The target is small ribosomal subunit protein eS6: MVEFKVVVNDIQSGKSYNIPVSGHHANSLIGKKINDEVDGIFVSLPGYKLIITGGTDKDGFPMRQDIPGSTRRRLLLSKGTGFKPKELGKRKKKSIRGNTINQEIVQVNMRVMKPGAKPIEEIIKSETKTEPKEASSSKEKKEEQ

The starting design is a 78-residue minibinder: SYMNEVLREIRRELKGMKDKREIRRVLKRKLREYKKIDPNWNIIRFTRKIMSLIYEIYGDDREVFRILSEVMNEVYAE

Backbone model:
Amino acid sequence: MVEFKVVVNDIQSGKSYNIPVSGHHANSLIGKKINDEVDGIFVSLPGYKLIITGGTDKDGFPMRQDIPGSTRRRLLLSKGTGFKPKELGKRKKKSIRGNTINQEIVQVNMRVMKPGAKPIEEIIKSETKTEPKEASSSKEKKEEQ
Amino acid sequence: SYMNEVLREIRRELKGMKDKREIRRVLKRKLREYKKIDPNWNIIRFTRKIMSLIYEIYGDDREVFRILSEVMNEVYAE
């Protein structure tokens, strides 16, 4: 079973929202790349249009837009400009995940491209019944003693 | 629960239905009814369940999922 944690960034509110996605909803993300559009209904946000901005695989390695494919590769991270020869050995190699989502990804980062009719905060609040458990846990054990 | 009852009714009405216009009409009507009964409906939980239902009936028909997304957004805006 495929399962992702989708992190949706809403620039207007300045907040991030974590939405777990599994089953065939998650399957709709397999094969998509950074900068691909996703219909929000697949992350339980009907009416929204989202853009994949990145992700992280199960070992913590990030996705990069400029690296094609869905596999992890070891690459020399380069900086500098134009003339710079890209010779290995004087820089650090890092493991990087390609730009395409597969089953080894555990977190998918998205940004709101087009909002829906209801704010994400309200949609998430509709799922929350009552929340905090910390205070109530101390109360349940006192009556026996 | 109201949610499970609405989902059963949607399943019953969509079973065997292939016309996309009819599918949209059924979904819109049923979602409006549900919103009246439970205005604070759990959108995330409902979306997950109705997506599973749609997949069971229609498979991976992206047009039906698009219809569902449009209808939910429309009803929610009302």

The site on the target has a hydrophobic centre of Ile41, Phe42 and Pro46, bordered by His24, His25, Asp39 and Ser44, and extends to a helix carrying Ile123, Ile124 and Glu127. The binder covers it with its third and fourth helices and the loop before them. All structures and outcomes here are computed, and none has been tested by experiment. Every replacement is made in the working design, meaning the best binder so far.

Problem: Do phenylalanine in place of Arg45 and lysine in place of Leu68 push predicted affinity up or down?

Solution: Far down. Arg45 has no steady target contact, while Leu68 rests against target Ile41. The variant cannot be placed reliably on the target. A charge beside hydrophobic Ile41 may be costly, though either replacement could be responsible.

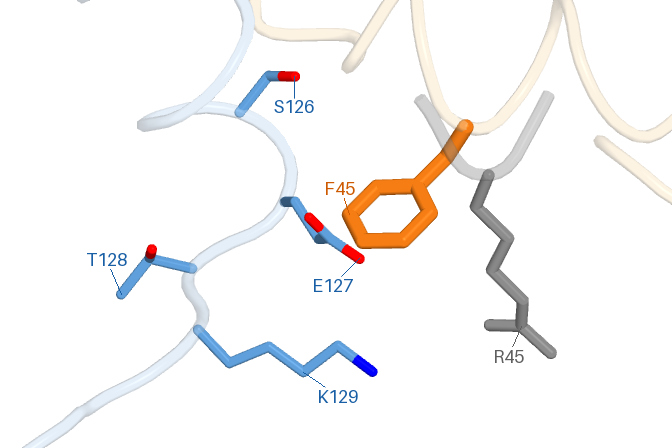
Phenylalanine (orange) in place of Arg45 (gray), overlaid on the earlier pose near target Ser126, Glu127 and Lys129 (blue). Here and below, any dashes link polar atoms that lie close in one sampled model; the text counts only contacts that most of the models share.

Problem: Say what leucine in place of both Phe65 and Ser69 does to the modelled interaction.

Solution: It loosens it greatly. Phe65 normally meets target Phe42, and Ser69 hydrogen-bonds to target Asp39 and the Gly47 backbone. No dependable complex emerges, plausibly because leucine supplies neither the aromatic ring nor the hydroxyl.

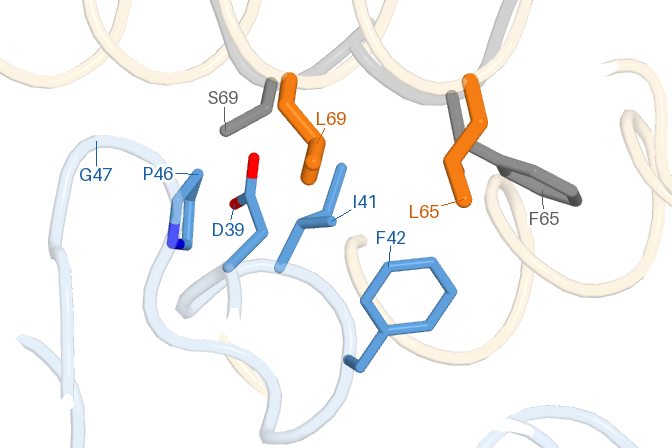
Leucines in place of Phe65 and Ser69, overlaid on the earlier pose by target Asp39, Phe42 and Gly47.

Problem: Is predicted binding diminished with serine in place of Asn42 and tryptophan in place of Asn73?

Solution: Yes, severely. Asn42 lies against target Ser126 and Glu127, and Asn73 hydrogen-bonds to the backbone of target Ala117. Disturbing both polar contacts may be too much, but the variant's position is too uncertain to tell.

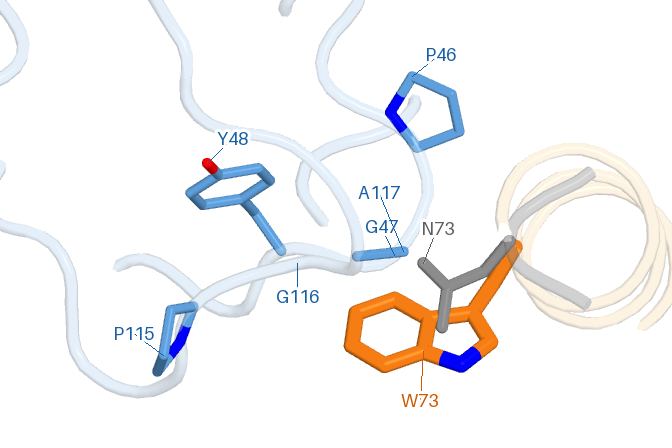
Tryptophan in place of Asn73, near target Gly47, Gly116 and Ala117.

Problem: Comment on whether leucine in place of Ile44, with tryptophan in place of Asn73, favours or disfavours binding.

Solution: The pair strongly disfavours predicted binding. Binder Ile44 nestles among target Ser44, Ile123, Ile124 and Glu127. Leucine keeps the hydrophobic character with different branching, yet no convincing arrangement results, so contacts cannot explain the loss.

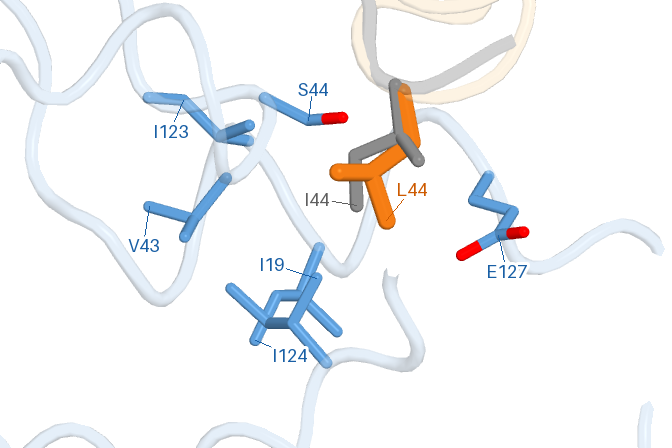
Leucine in place of Ile44, overlaid on the earlier pose among target Ser44, Ile123 and Ile124.

Problem: Do lysine in place of Ile44 and leucine in place of Ser69 bring a gain of affinity?

Solution: No, predicted affinity falls steeply, and the binder finds no settled position. Lysine would bring charge to the isoleucines of the target helix, while leucine removes the hydroxyl that bonds to target Asp39. Either could hurt.

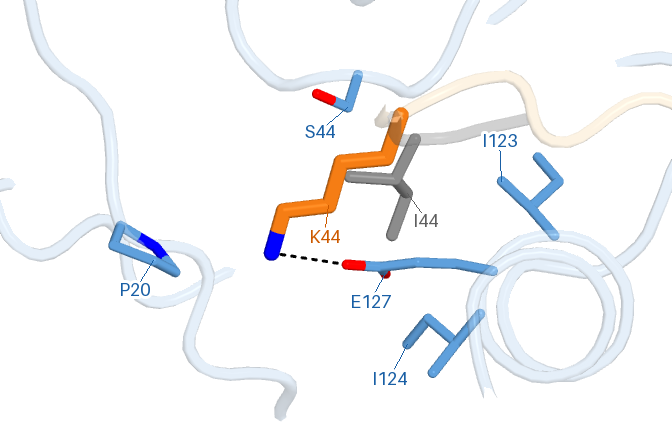
Lysine in place of Ile44, near target Ile123, Ile124 and Glu127.

Problem: In your opinion, do aspartate in place of Ser52 and threonine in place of Arg62 move predicted affinity up or down?

Solution: Up, and this becomes the working design. Ser52, on the third helix, only grazes target His24 and His25, whereas aspartate hydrogen-bonds to both. Position 62 has no steady contact before or after. The carboxylate, a good acceptor for histidine, is the likelier cause, although it is not tested alone.

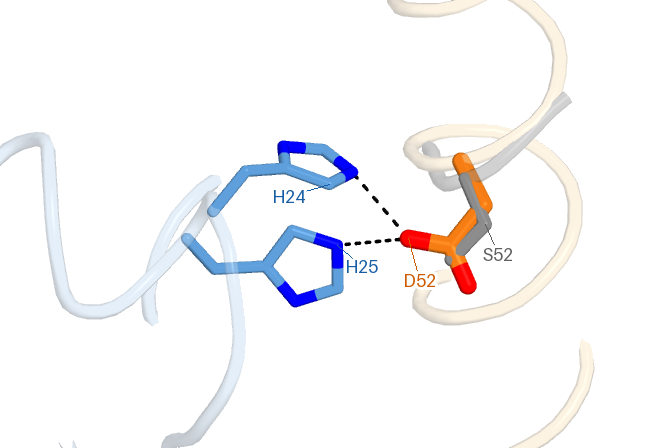
Aspartate in place of Ser52, beside target His24 and His25.

Problem: Say what asparagine in place of Asp38 and glutamate in place of Arg48 do to the interaction.

Solution: They are predicted to loosen it. Binder position 38 hardly reaches the target either way. Arg48 forms a salt bridge with target Glu127 and a hydrogen bond to the target's Pro20 backbone. Glutamate loses both, which probably matters most, and binder Asp52 also loses its bond to target His25.

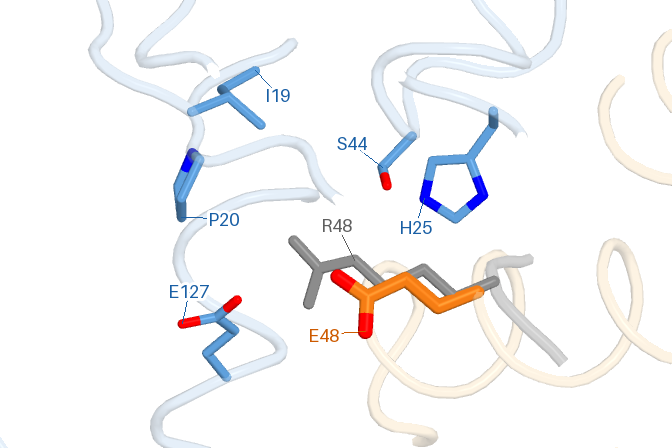
Glutamate in place of Arg48, near target Pro20, His25 and Glu127.

Problem: Is computed binding diminished with glutamate in place of Asn42 and tyrosine in place of Met51?

Solution: Yes, diminished. Glutamate sets a negative charge beside target Glu127, and binder Arg48 loses its salt bridge. Tyrosine reaches target His24 but gives up methionine's contact with target Ile41. Repulsion and poorer hydrophobic fit may both contribute.

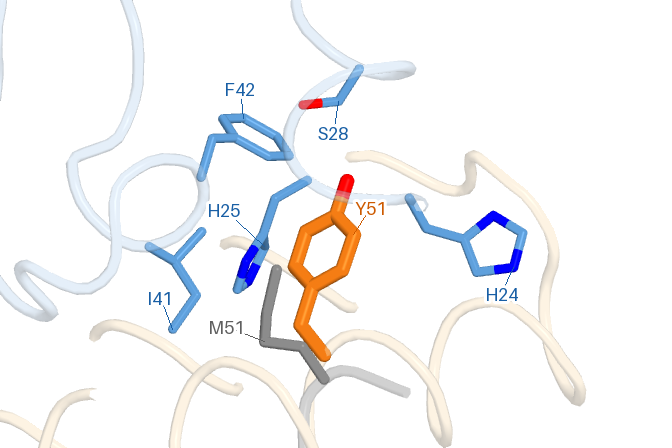
Tyrosine in place of Met51, among target His24, His25, Ile41 and Phe42.

Problem: Does aspartate in place of both Arg66 and Leu68 favour or disfavour binding?

Solution: It heavily disfavours modelled binding. Arg66 only brushes target Asp39, but aspartate there puts like charges together. Position 68 still meets target Ile41, now with a carboxylate instead of a hydrocarbon. Both look like chemical mismatches.

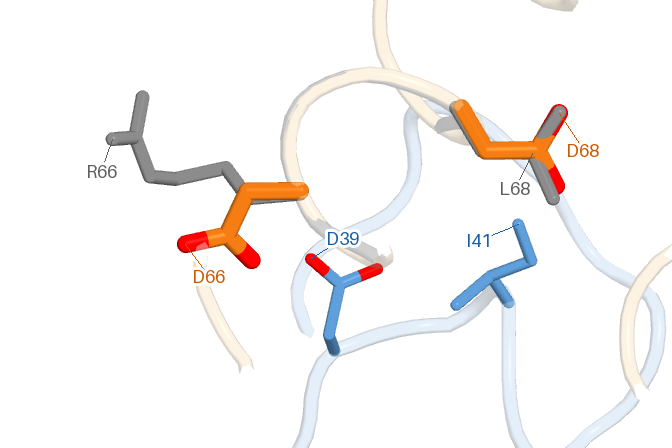
Aspartates in place of Arg66 and Leu68 near target Asp39 and Ile41, with the old binder overlaid on the new pose.

Problem: Are threonine in place of Ile44 and tyrosine in place of Ser69 a gain-of-affinity pair?

Solution: No, expected affinity drops sharply, with no trustworthy complex. Threonine offers less hydrophobic surface to target Ile123 and Ile124, and tyrosine may be too bulky for serine's place between target Asp39 and Gly47.

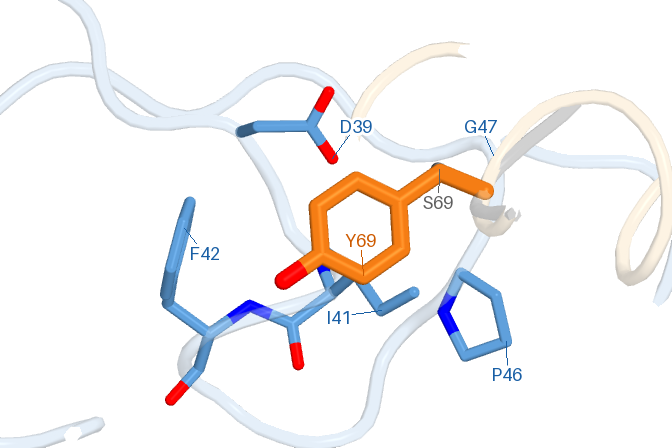
Tyrosine in place of Ser69, overlaid on the earlier pose by target Asp39, Ile41 and Gly47.

Problem: Which way do phenylalanine in place of Thr47 and asparagine in place of Asp52 push predicted affinity?

Solution: A long way down. Thr47 sits against target Ser44, where a ring may not fit, and asparagine removes the charge facing target His24 and His25. The variant's placement is unreliable, so both explanations remain tentative.

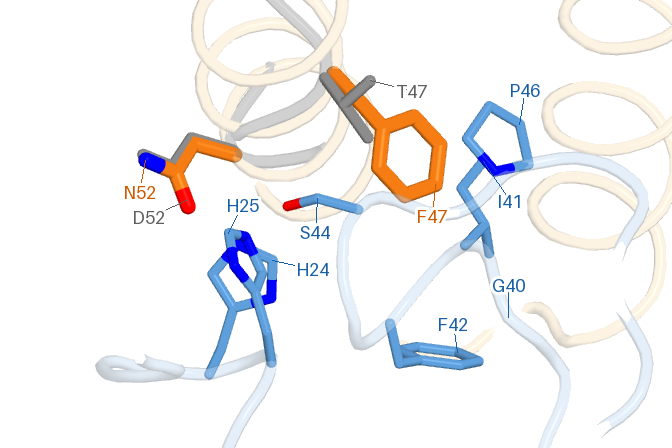
Phenylalanine in place of Thr47 and asparagine in place of Asp52, overlaid on the earlier pose by target His24, His25 and Ser44.

Problem: Say what glutamine in place of Tyr55 and tyrosine in place of Ser69 do to the computed interaction.

Solution: They loosen it drastically, leaving no well-defined complex. Glutamine removes the ring that lies against target His24, and tyrosine again takes away the small serine bonded to target Asp39. Their effects cannot be separated.

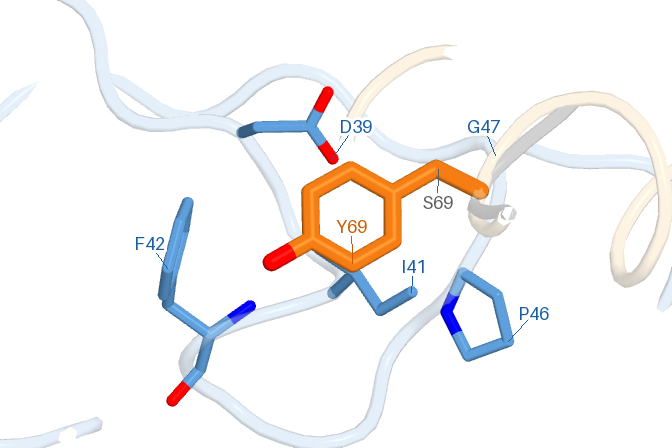
Tyrosine in place of Ser69, overlaid on the earlier pose near target Asp39, Pro46 and Gly47.

Problem: Is predicted binding diminished with asparagine in place of Ser69 and histidine in place of Asn73?

Solution: Yes. The new asparagine hydrogen-bonds to the target backbone at Ile41, Gly47 and Tyr48, but lacks serine's bond to target Asp39. Histidine touches target Ala117 without the former backbone bond. Contacts also shift along the binder's third helix, suggesting that the new bonds come at a cost in overall fit.

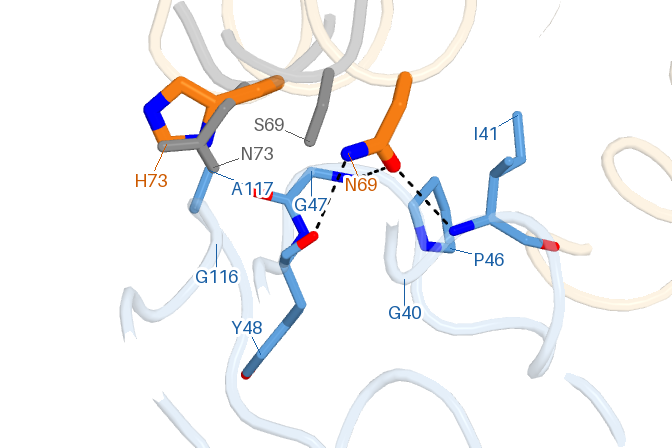
Asparagine in place of Ser69 and histidine in place of Asn73, near target Ile41, Gly47, Tyr48 and Ala117.

Problem: Comment on whether valine in place of Met51 and leucine in place of Tyr76 favour or disfavour binding.

Solution: They strongly favour predicted binding, and both enter the working design. Valine keeps the contacts with target His25, Ile41 and Phe42, and leucine those with target Pro46 and Lys118. Elsewhere, binder Ile43 gains target Pro46, binder Thr47 gains target Ile41, and binder Arg48 bonds to target Ser44. The smaller hydrophobic side chains may together let the helices settle closer.

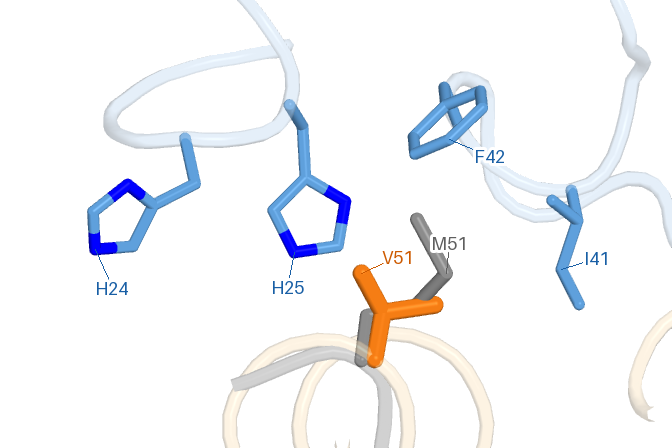
Valine in place of Met51, among target His25, Ile41 and Phe42.

Problem: Do phenylalanine in place of Ile44 and tryptophan in place of Asn73 give a gain of affinity?

Solution: No, predicted affinity is about unchanged, and neither is kept. Phenylalanine adds contact with target Ile19, while tryptophan lies over target Gly116 and Ala117 without asparagine's hydrogen bond. Binder Ile43 loses its backbone bond to target Ser126. Gains and losses appear to cancel.

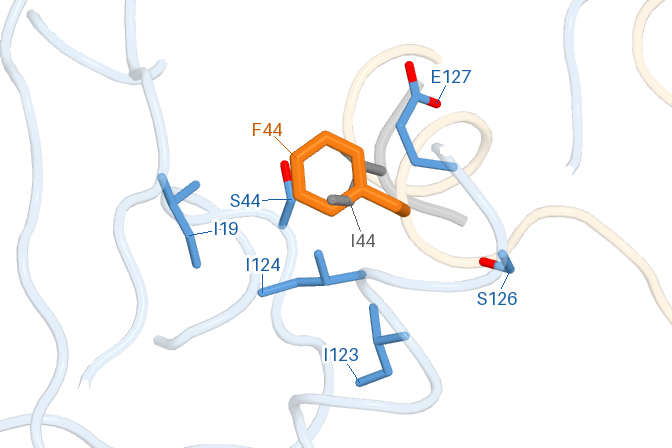
Phenylalanine in place of Ile44, among target Ile19, Ile123 and Ile124.

Problem: Would you expect phenylalanine in place of Trp41 and methionine in place of Ile44 to send affinity up or down?

Solution: Up, by prediction, and the working design takes both. Either ring at binder position 41 only skims target Ser126. Methionine keeps isoleucine's partners and reaches target Ile19, though binder Arg48 and Ser69 shed some hydrogen bonding. A long, flexible side chain may suit this hydrophobic patch, but its share of the gain is not isolated.

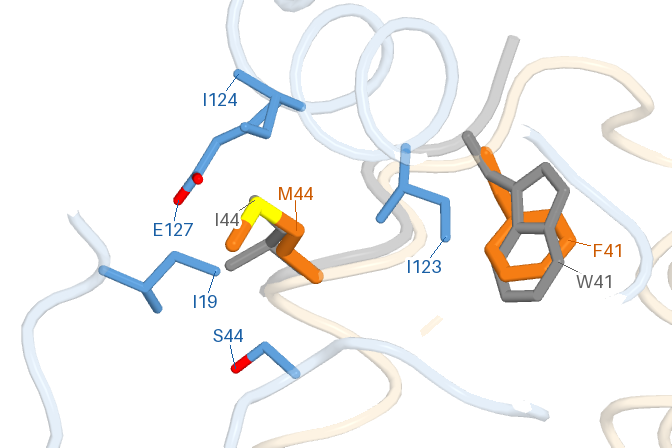
Methionine in place of Ile44 and phenylalanine in place of Trp41, with target Ile19, Ile123 and Ile124.

Problem: Say what aspartate in place of Asn42 and arginine in place of Lys49 do to the interaction.

Solution: Nothing notable; the modelled interaction holds, and neither is kept. Aspartate adds contact with target Ser126 but brings like charge near target Glu127, perhaps an even trade. Binder position 49 makes no steady contact with either side chain.

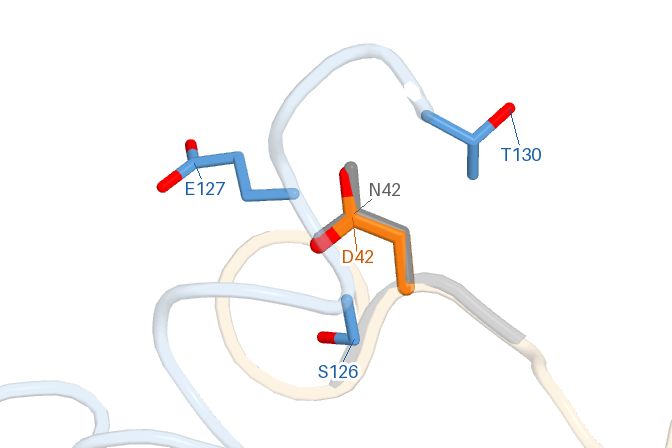
Aspartate in place of Asn42, beside target Ser126, Glu127 and Thr130.

Problem: Is predicted binding diminished with histidine in place of both Asn42 and Asn73?

Solution: No, it is about the same, and the working design stands. Binder His42 leaves target Glu127 for Ser126 and Lys129, bonding to the Ser126 backbone. Binder His73 trades the bond to target Ala117 for broader contact. One hydrogen bond may offset the other.

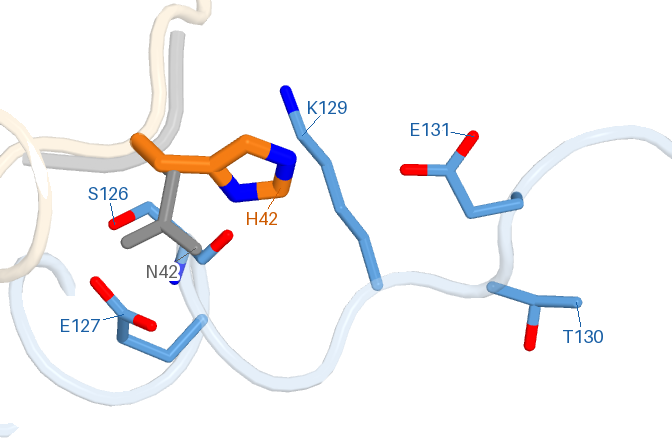
Histidine in place of Asn42, beside target Ser126, Glu127 and Lys129.

The best design overall is: SYMNEVLREIRRELKGMKDKREIRRVLKRKLREYKKIDPNFNIMRFTRKIVDLIYEIYGDDTEVFRILSEVMNEVLAE

It carries Phe41, Met44, Val51, Asp52, Thr62 and Leu76, has a confidently modelled interface, and is predicted to bind far better than the starting design.

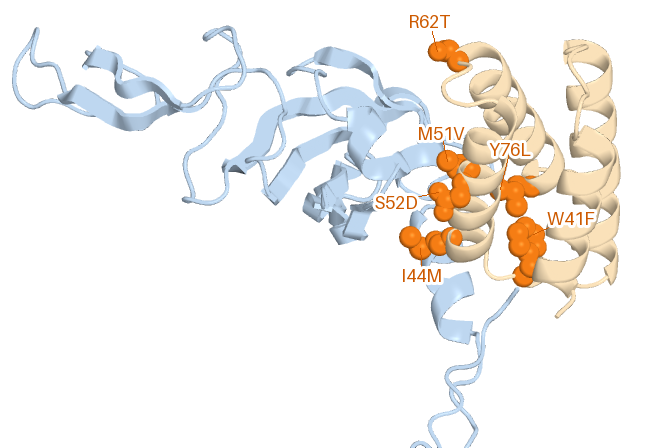
The final complex, with the target pale blue, the binder pale orange and the replaced side chains as orange spheres.

The predictions favour a binder with a snug hydrophobic face: methionine at 44 against target Ile19, Ile123 and Ile124, compact valine at 51 against target Ile41 and Phe42, and leucine at 76 against target Pro46 and Lys118. Binder Ile43, Thr47, Phe65 and Met72 complete that face, with Tyr55 against target His24. Around it they favour matched polar groups: arginine at 48 for target Glu127, aspartate at 52 for target His25, and small serine at 69 for target Asp39. Binder positions 42 and 73 accept some alternatives to asparagine in the improved designs, without gain.

The predictions argue against acids at binder positions 48 and 66, charge at 68, lysine or threonine at 44, and added bulk at 47, 51 or 69. Because the replacements come in pairs, each of these preferences is an inference.